Client: This site on the DegT/DnrJ/EryC1/StrS aminotransferase from Candidatus Collierbacteria mixes exposed hydrophobic side chains with charges and polar loops. How does a 64-residue minibinder cover the greasy parts without leaving polar groups stranded?

The target sequence is: MFQGEPSLGSIYGEEERVAVNKTLEASMDPSVGFYAAKETLELEKEFARVCNADHAVAFNGAGSALDLIFKALHLKAGDEVISCSLNFPGTHLSIIGEGGRLILCEPDPKTINIDPFDVAKKLTPRTRAVLVTHMNGLAADVDMLKQVIDTSTLFGPDKPKIICDAARSIGTTYKGQHLGSEAWATFFSLQSKKVISTLGEGGIVTTNDTHLAETLKNYRSFGRSFEWGSNFKMTKIQTAVGLVQLEKLPHLVSLRRNLADQRNQEFSTLGEINIQEDTPYSESSYYLYTLILPENEGGKKRDQLMDILKFKYGIGSVVGNPPTYKLNQLIRSETEGQSLPIAENLGERIICLSLHPSMTQEVNQYIIDSFTNAYRDIFS

The starting binder is: NELEEIIKELFKEVKKAAVASKNKEKDAIKRYKELQELLKIFLQLLSEQKLEEEKKRGRRRRRR

A model of the two together, with the target as the first chain:
Amino acid sequence: MFQGEPSLGSIYGEEERVAVNKTLEASMDPSVGFYAAKETLELEKEFARVCNADHAVAFNGAGSALDLIFKALHLKAGDEVISCSLNFPGTHLSIIGEGGRLILCEPDPKTINIDPFDVAKKLTPRTRAVLVTHMNGLAADVDMLKQVIDTSTLFGPDKPKIICDAARSIGTTYKGQHLGSEAWATFFSLQSKKVISTLGEGGIVTTNDTHLAETLKNYRSFGRSFEWGSNFKMTKIQTAVGLVQLEKLPHLVSLRRNLADQRNQEFSTLGEINIQEDTPYSESSYYLYTLILPENEGGKKRDQLMDILKFKYGIGSVVGNPPTYKLNQLIRSETEGQSLPIAENLGERIICLSLHPSMTQEVNQYIIDSFTNAYRDIFS
Amino acid sequence: NELEEIIKELFKEVKKAAVASKNKEKDAIKRYKELQELLKIFLQLLSEQKLEEEKKRGRRRRRR
């Protein structure tokens, strides 16, 4: 049985065991303890370097990181945040929870990422941010979004910020560089399912804005005597594992890409299925291996395909993602009256096949053959 | 809206030209840049139209 979204997305081995054991041994000395300040700074330095960003700030989770980015914006009543309808609900809940008005945006049906044309249509003088999710390992066209914002006459000196959600896209490249310096703020998840992880939970924000970085450090650690804050710190053992995992990142992405390339070669000739693959500006990390069925093949038949893959072939799959208002009642009530026909249609046609960097060529071929057989049985 | 339809088509043409430019097709880089400049002009027009529409929504402008 292959999980559609594996519970552990990375490969852990002796390197992680050694890092954990060294950290325990060093920290059991009563004069040392488990304070993570030095280790957190080391992880942040390496993450910033990998992402070509001036600053990185580590958190106990990506949800905390996003909440605190919005807290740093100081949203006022009526301030709007534009975000793609196809998303993880937690991303939209952070907007609502920090006092923003969620304005849903259509996806590009080829990439599943936010459509800059629809953003242009939905900008108002009240827009304070555009929250851009890099879906499933593929970067959105951030430069086009900057152009949309920069050419707008709706704003005075306070132009909307672009915030990038890279929770599913560590290791993805945008115009030849890792994500992390493409926007005002980019956040990453190190949760167990991700390409790399830190023992269950974890988050990182990268930014070139020194003021934002200092504010986030204050928020994370009880204000550091300057302002409001609480405890959102990553633990010492998490940082130690994070350094080892970050070192593995290029290899892990390469393994995922090799498996995906084999699938792309076979699936490019299967009906009129679209594949979420590289664009001229982004190389995917393939956090999820994502297929998009033709418009006439969605809905119940897509669900039947997922059931057959699971029960006949032992292959799990997921939908990454339906519109968030279909998944959460608060989001639905907060976005009542917003019409997203492209997102609704696309959400019924997405299927993400099981992918893990430990898969052999033979396992990967079994997944290819099983999908092909199941697809032809349903749509022939 | 006529302006939105023009912008929609310009986005499509810019995407096509970007692929052609990446593949180093002849004259594709020049065409890509020309389409980007045209897109900028029409995006600015859209934002001006939206600003006028915001004024027409009948919302009062408060004195501070």

Consultant: Every structure and binding outcome here comes from computation, not experiment. Residues numbered above 100 are the target's; the rest are the binder's. The binder's first helix lays Ile7 and Phe11 against target Phe117, while Lys15 pairs with Asp108. Its second helix covers Met144, Val148 and Ala120, and hydrogen-bonds to the loop at Thr153.

Client: How would you classify the replacements E4R and E48I together: enhancing, neutral or detrimental?

Consultant: Strongly detrimental, by prediction. Binder Glu4, in the first helix, rests against Phe117 and Lys121, while Glu48, in the second, hydrogen-bonds through its backbone to Thr153. The variant cannot be placed reliably. Arginine may repel Lys121, but its effect is inseparable from the isoleucine's.

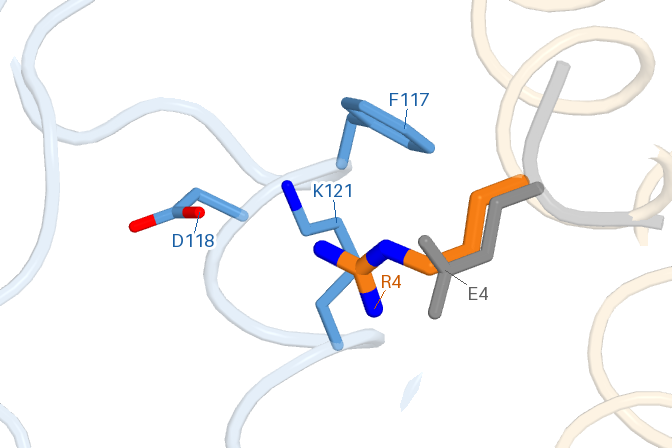
E4R, overlaid on the earlier pose near Phe117 and Lys121, with the old side chain gray, the new one orange and target residues blue. Only one of the repeated predictions is pictured each time, with dashes for its possible hydrogen bonds; the text counts only contacts that most of the models share.

Client: True or false: K50L with E54Y would outperform the starting design.

Consultant: False, they are predicted to roughly tie, so the start stays. On the second helix, Lys50 gives up hydrogen bonds to the backbone of target Lys121 and Leu123, and Glu54 loses its salt bridge to Arg126. Instead, Leu50 leans on Lys121, and Tyr54 on Thr124 and Pro125. That packing, with binder Arg57 no longer close to Arg126, may offset the losses.

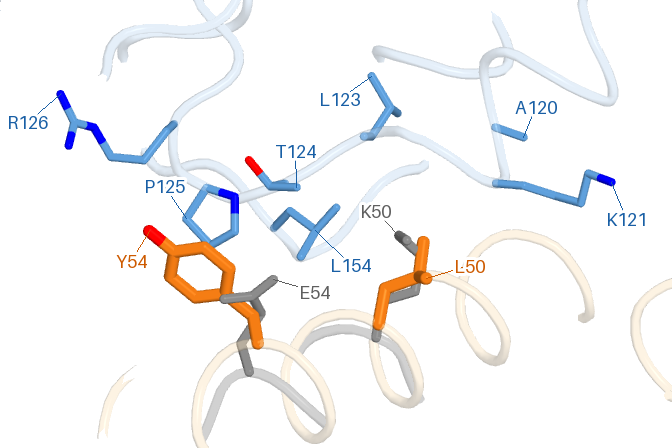
K50L and E54Y beside target Lys121, Leu123, Thr124, Pro125 and Arg126.

Client: Your verdict on L39N with Q44S?

Consultant: Heavily detrimental in the model. Within the second helix, Leu39 covers target Met144, whereas Gln44 only grazes Thr151 and Thr153. No dependable binding arrangement remains. A polar amide facing methionine is the likelier culprit, though neither replacement appears alone.

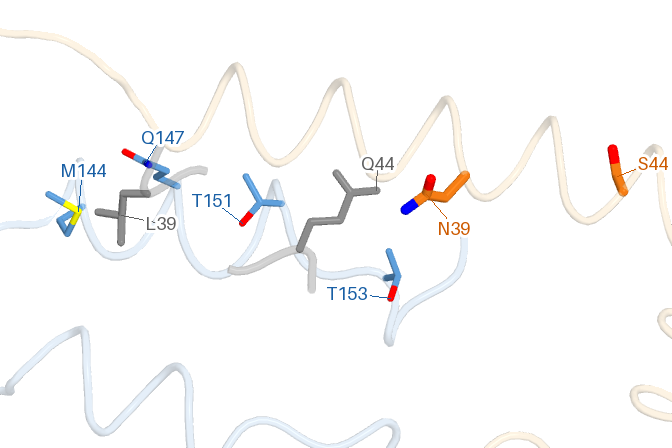
L39N and Q44S, overlaid on the earlier pose, with target Met144, Gln147, Thr151 and Thr153.

Client: Say we put E4P and F11Y into the binder. Gain, loss or no real change?

Consultant: A large predicted loss, with the new contacts uncertain. Phe11 nestles among target Pro116, Phe117 and Met144, where tyrosine's hydroxyl might lack a partner. Proline also removes the acid near Lys121 and could disturb the first helix.

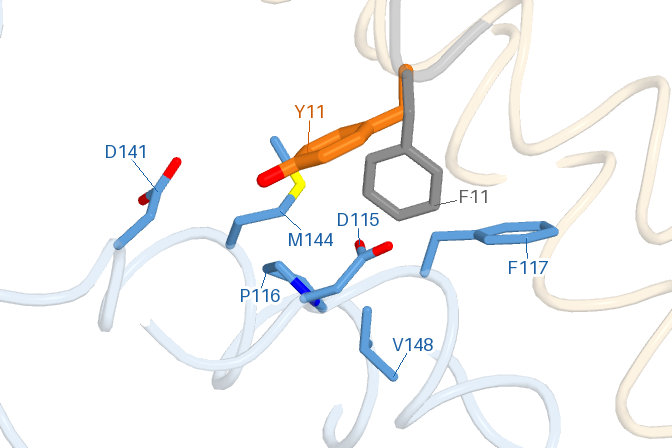
F11Y among target Pro116, Phe117, Met144 and Val148.

Client: How do L39P and E48S affect affinity?

Consultant: Predicted affinity falls sharply. The side chains that meet target Met144 and Thr153 are both replaced, and the model finds no convincing fit. Proline lacks the amide hydrogen a helix needs, so it may distort the second helix, although serine could contribute too.

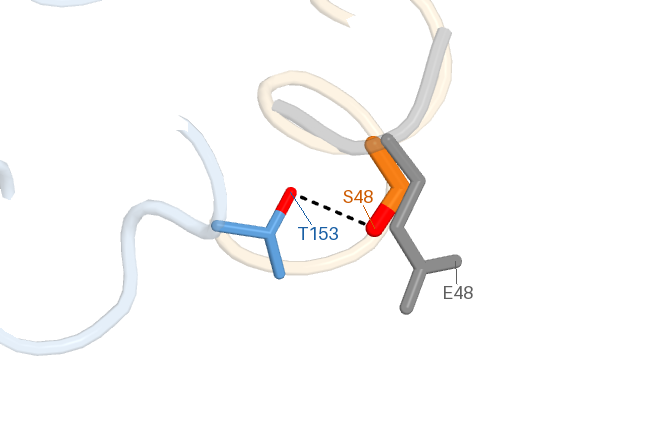
E48S next to target Thr153.

Client: Hypothetically, would L46F with R63V make binding worse or better?

Consultant: Better, as computed, and both carry forward. On the second helix, Leu46 touches target Ala120; Phe46 reaches Lys121 as well, and binder Glu4 gains a salt bridge to that lysine. The broad ring plausibly suits lysine's hydrocarbon stem. Position 63 has no lasting target contact before or after, which points toward Phe46 without proving it responsible.

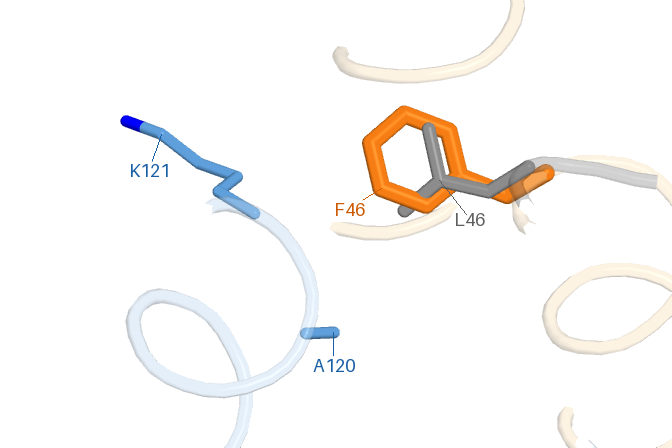
L46F beside target Ala120 and Lys121.

Client: Is L51E with E54L enhancing, neutral or detrimental?

Consultant: Predicted to be detrimental against the best design so far. In the second helix, Glu51 retains leucine's contacts with Thr153 and Leu154 and adds a hydrogen bond to Thr153, but puts charge beside a hydrophobic side chain. Leu54 keeps Pro125 and loses the Arg126 salt bridge; Glu4 also loses hold of Lys121. These costs apparently outweigh the added contacts.

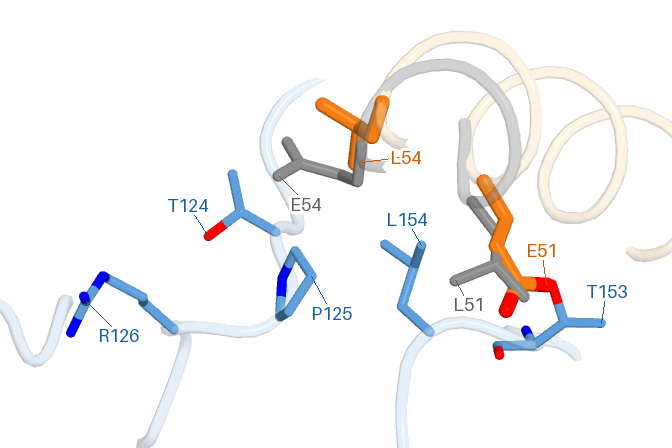
L51E and E54L with target Pro125, Arg126, Thr153 and Leu154.

Client: True or false: F11W with E48S would beat the best design so far.

Consultant: False, it is expected to fall far short, with no trustworthy placement. Tryptophan may be too bulky where Phe11 meets target Pro116, Phe117, Met144 and Val148. Serine can still make a backbone hydrogen bond, but offers Thr153 less surface than Glu48 does.

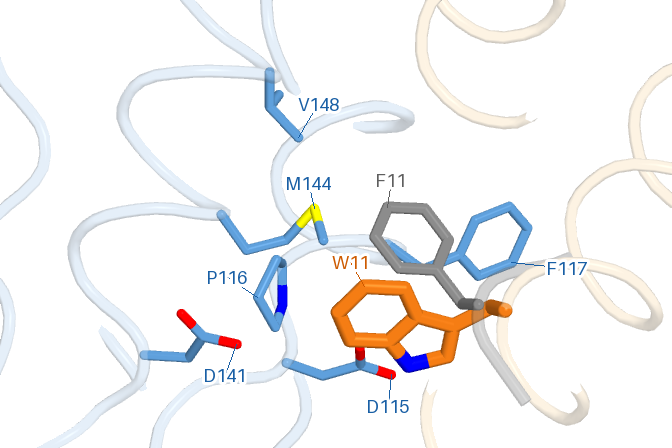
F11W among target Pro116, Phe117, Met144 and Val148.

Client: What is the verdict on E4K with K40Y?

Consultant: Severely detrimental, by prediction. Glu4's salt bridge to target Lys121 cannot survive a charge reversal, and a rigid ring replaces flexible Lys40 where the second helix meets Thr151. Repulsion is a reasonable guess, but the variant's position on the target is unresolved.

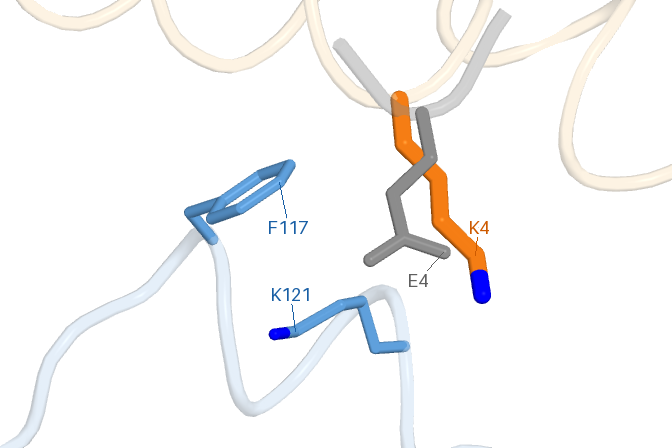
E4K near target Phe117 and Lys121.

Client: Suppose the step is E48Y with K50N. Gain, loss or no real change?

Consultant: A large computed loss. Tyr48 keeps the backbone hydrogen bond to target Thr153 but no longer nestles against it. Asn50 loses lysine's hydrogen bonds to Lys121 and Leu123 and merely brushes Ala120 and Leu154. The Leu50 variant loses those bonds too and ties, so the trouble may be missing compensatory packing, or Tyr48 itself.

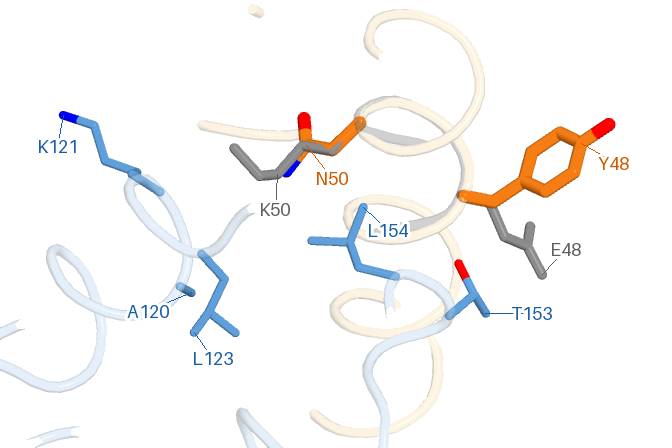
K50N and E48Y with target Lys121, Leu123, Thr153 and Leu154.

Client: Evaluate L43R with R57I for affinity.

Consultant: Modelled affinity drops steeply, and no clear binding mode emerges. Both sit on the second helix. Ile57 removes a positive charge near target Arg126, which seems helpful, but Arg43 introduces one where leucine covers hydrophobic Val148. Burying that charge probably costs more.

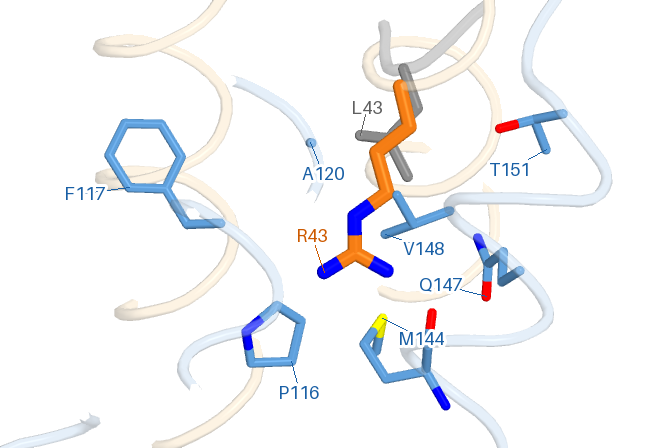
L43R, overlaid on the earlier pose, with target Phe117, Ala120, Met144 and Val148.

Client: Would K8E with V19Y make this binder worse or better?

Consultant: Better, the prediction says, and both are kept. Along the first helix, position 8 still touches target Phe117 and position 19 still touches Pro280, which binder Ala18 now meets too. Aromatic rings stack well on proline, and glutamate may suit a surface bearing several lysines. Either could account for the gain.

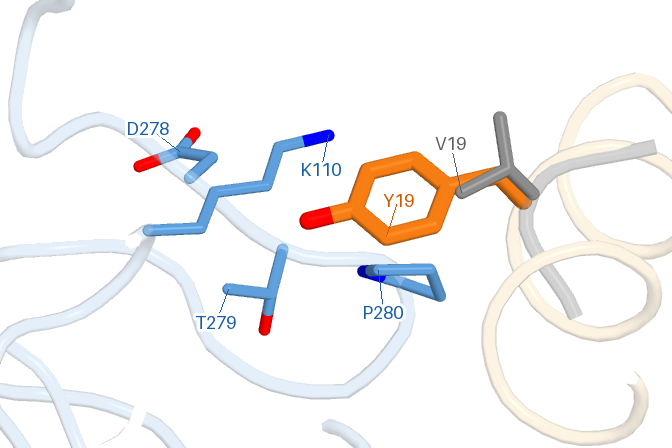
V19Y near target Lys110, Asp278, Thr279 and Pro280.

Client: Classify E4L with E54D: enhancing, neutral or detrimental?

Consultant: Highly detrimental in the prediction, leaving no settled interface. Leu4 cannot form Glu4's salt bridge with target Lys121, and the shorter Asp54 may miss Pro125 and Arg126. Since the Tyr54 variant ties without the Arg126 bridge, suspicion leans toward position 4.

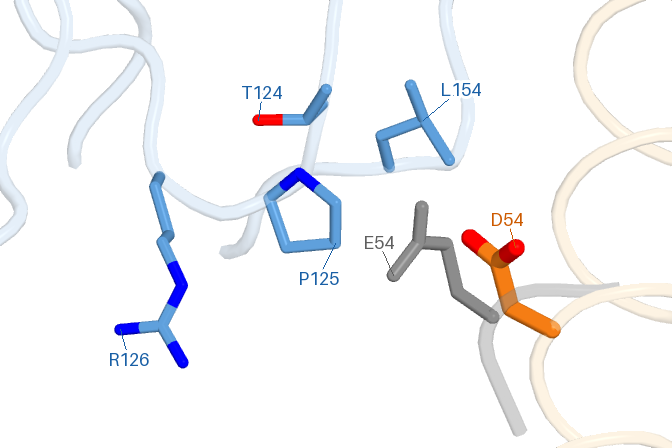
E54D beside target Thr124, Pro125, Arg126 and Leu154.

Client: True or false: K22Q with R60P would outperform the best design so far.

Consultant: False, they come out about level in the model, so neither is kept. Gln22, on the first helix, touches target Pro280 as lysine does, suggesting that charge matters little there. Position 60 makes no consistent target contact either way, and proline may be tolerable so near the second helix's end.

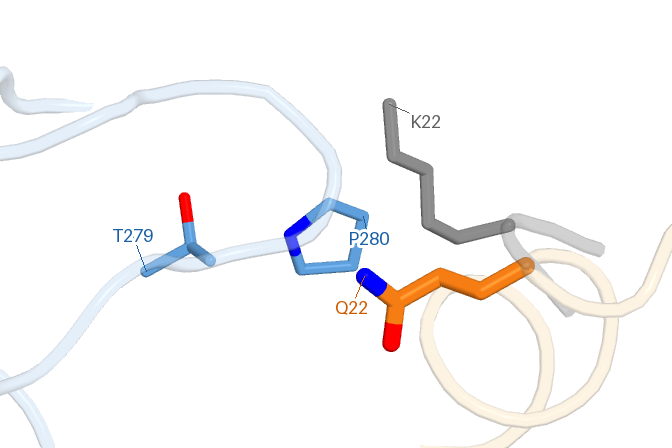
K22Q beside target Thr279 and Pro280.

Client: Which design is best overall?

Consultant: The one carrying K8E, V19Y, L46F and R63V. It has a confidently modelled interface and is predicted to bind better than the start.

Its sequence is: NELEEIIEELFKEVKKAAYASKNKEKDAIKRYKELQELLKIFLQLFSEQKLEEEKKRGRRRRVR

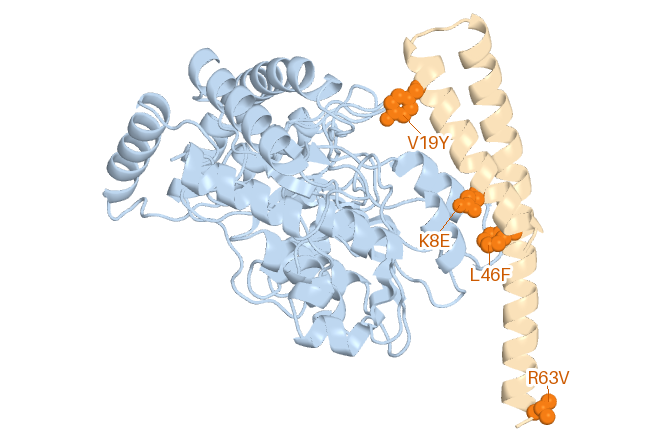
The final complex, with the target pale blue, the binder pale orange and side chains that differ from the start as orange spheres.

Client: So what does this target want from a binder?

Consultant: The predictions favor a hydrophobic core, with binder Phe11, Leu39 and Leu43 covering target Phe117, Met144 and Val148. They also favor designs with flanking aromatics: Phe46 against Ala120 and Lys121, and Tyr19 against Pro280. Around these, keep Glu4 paired with Lys121, Lys15 with Asp108, and Ser47 and Glu48 hydrogen-bonded to Thr153. Positions 50 and 54 accept either the polar lysine and glutamate or the packing of leucine and tyrosine.

Because the replacements come in pairs, each single-position rule is an inference. Still, the predictions argue against replacing Glu4 or Glu48, enlarging Phe11, putting polar or charged side chains at 39, 43 or 51, and placing proline in the helical stretches that meet the target.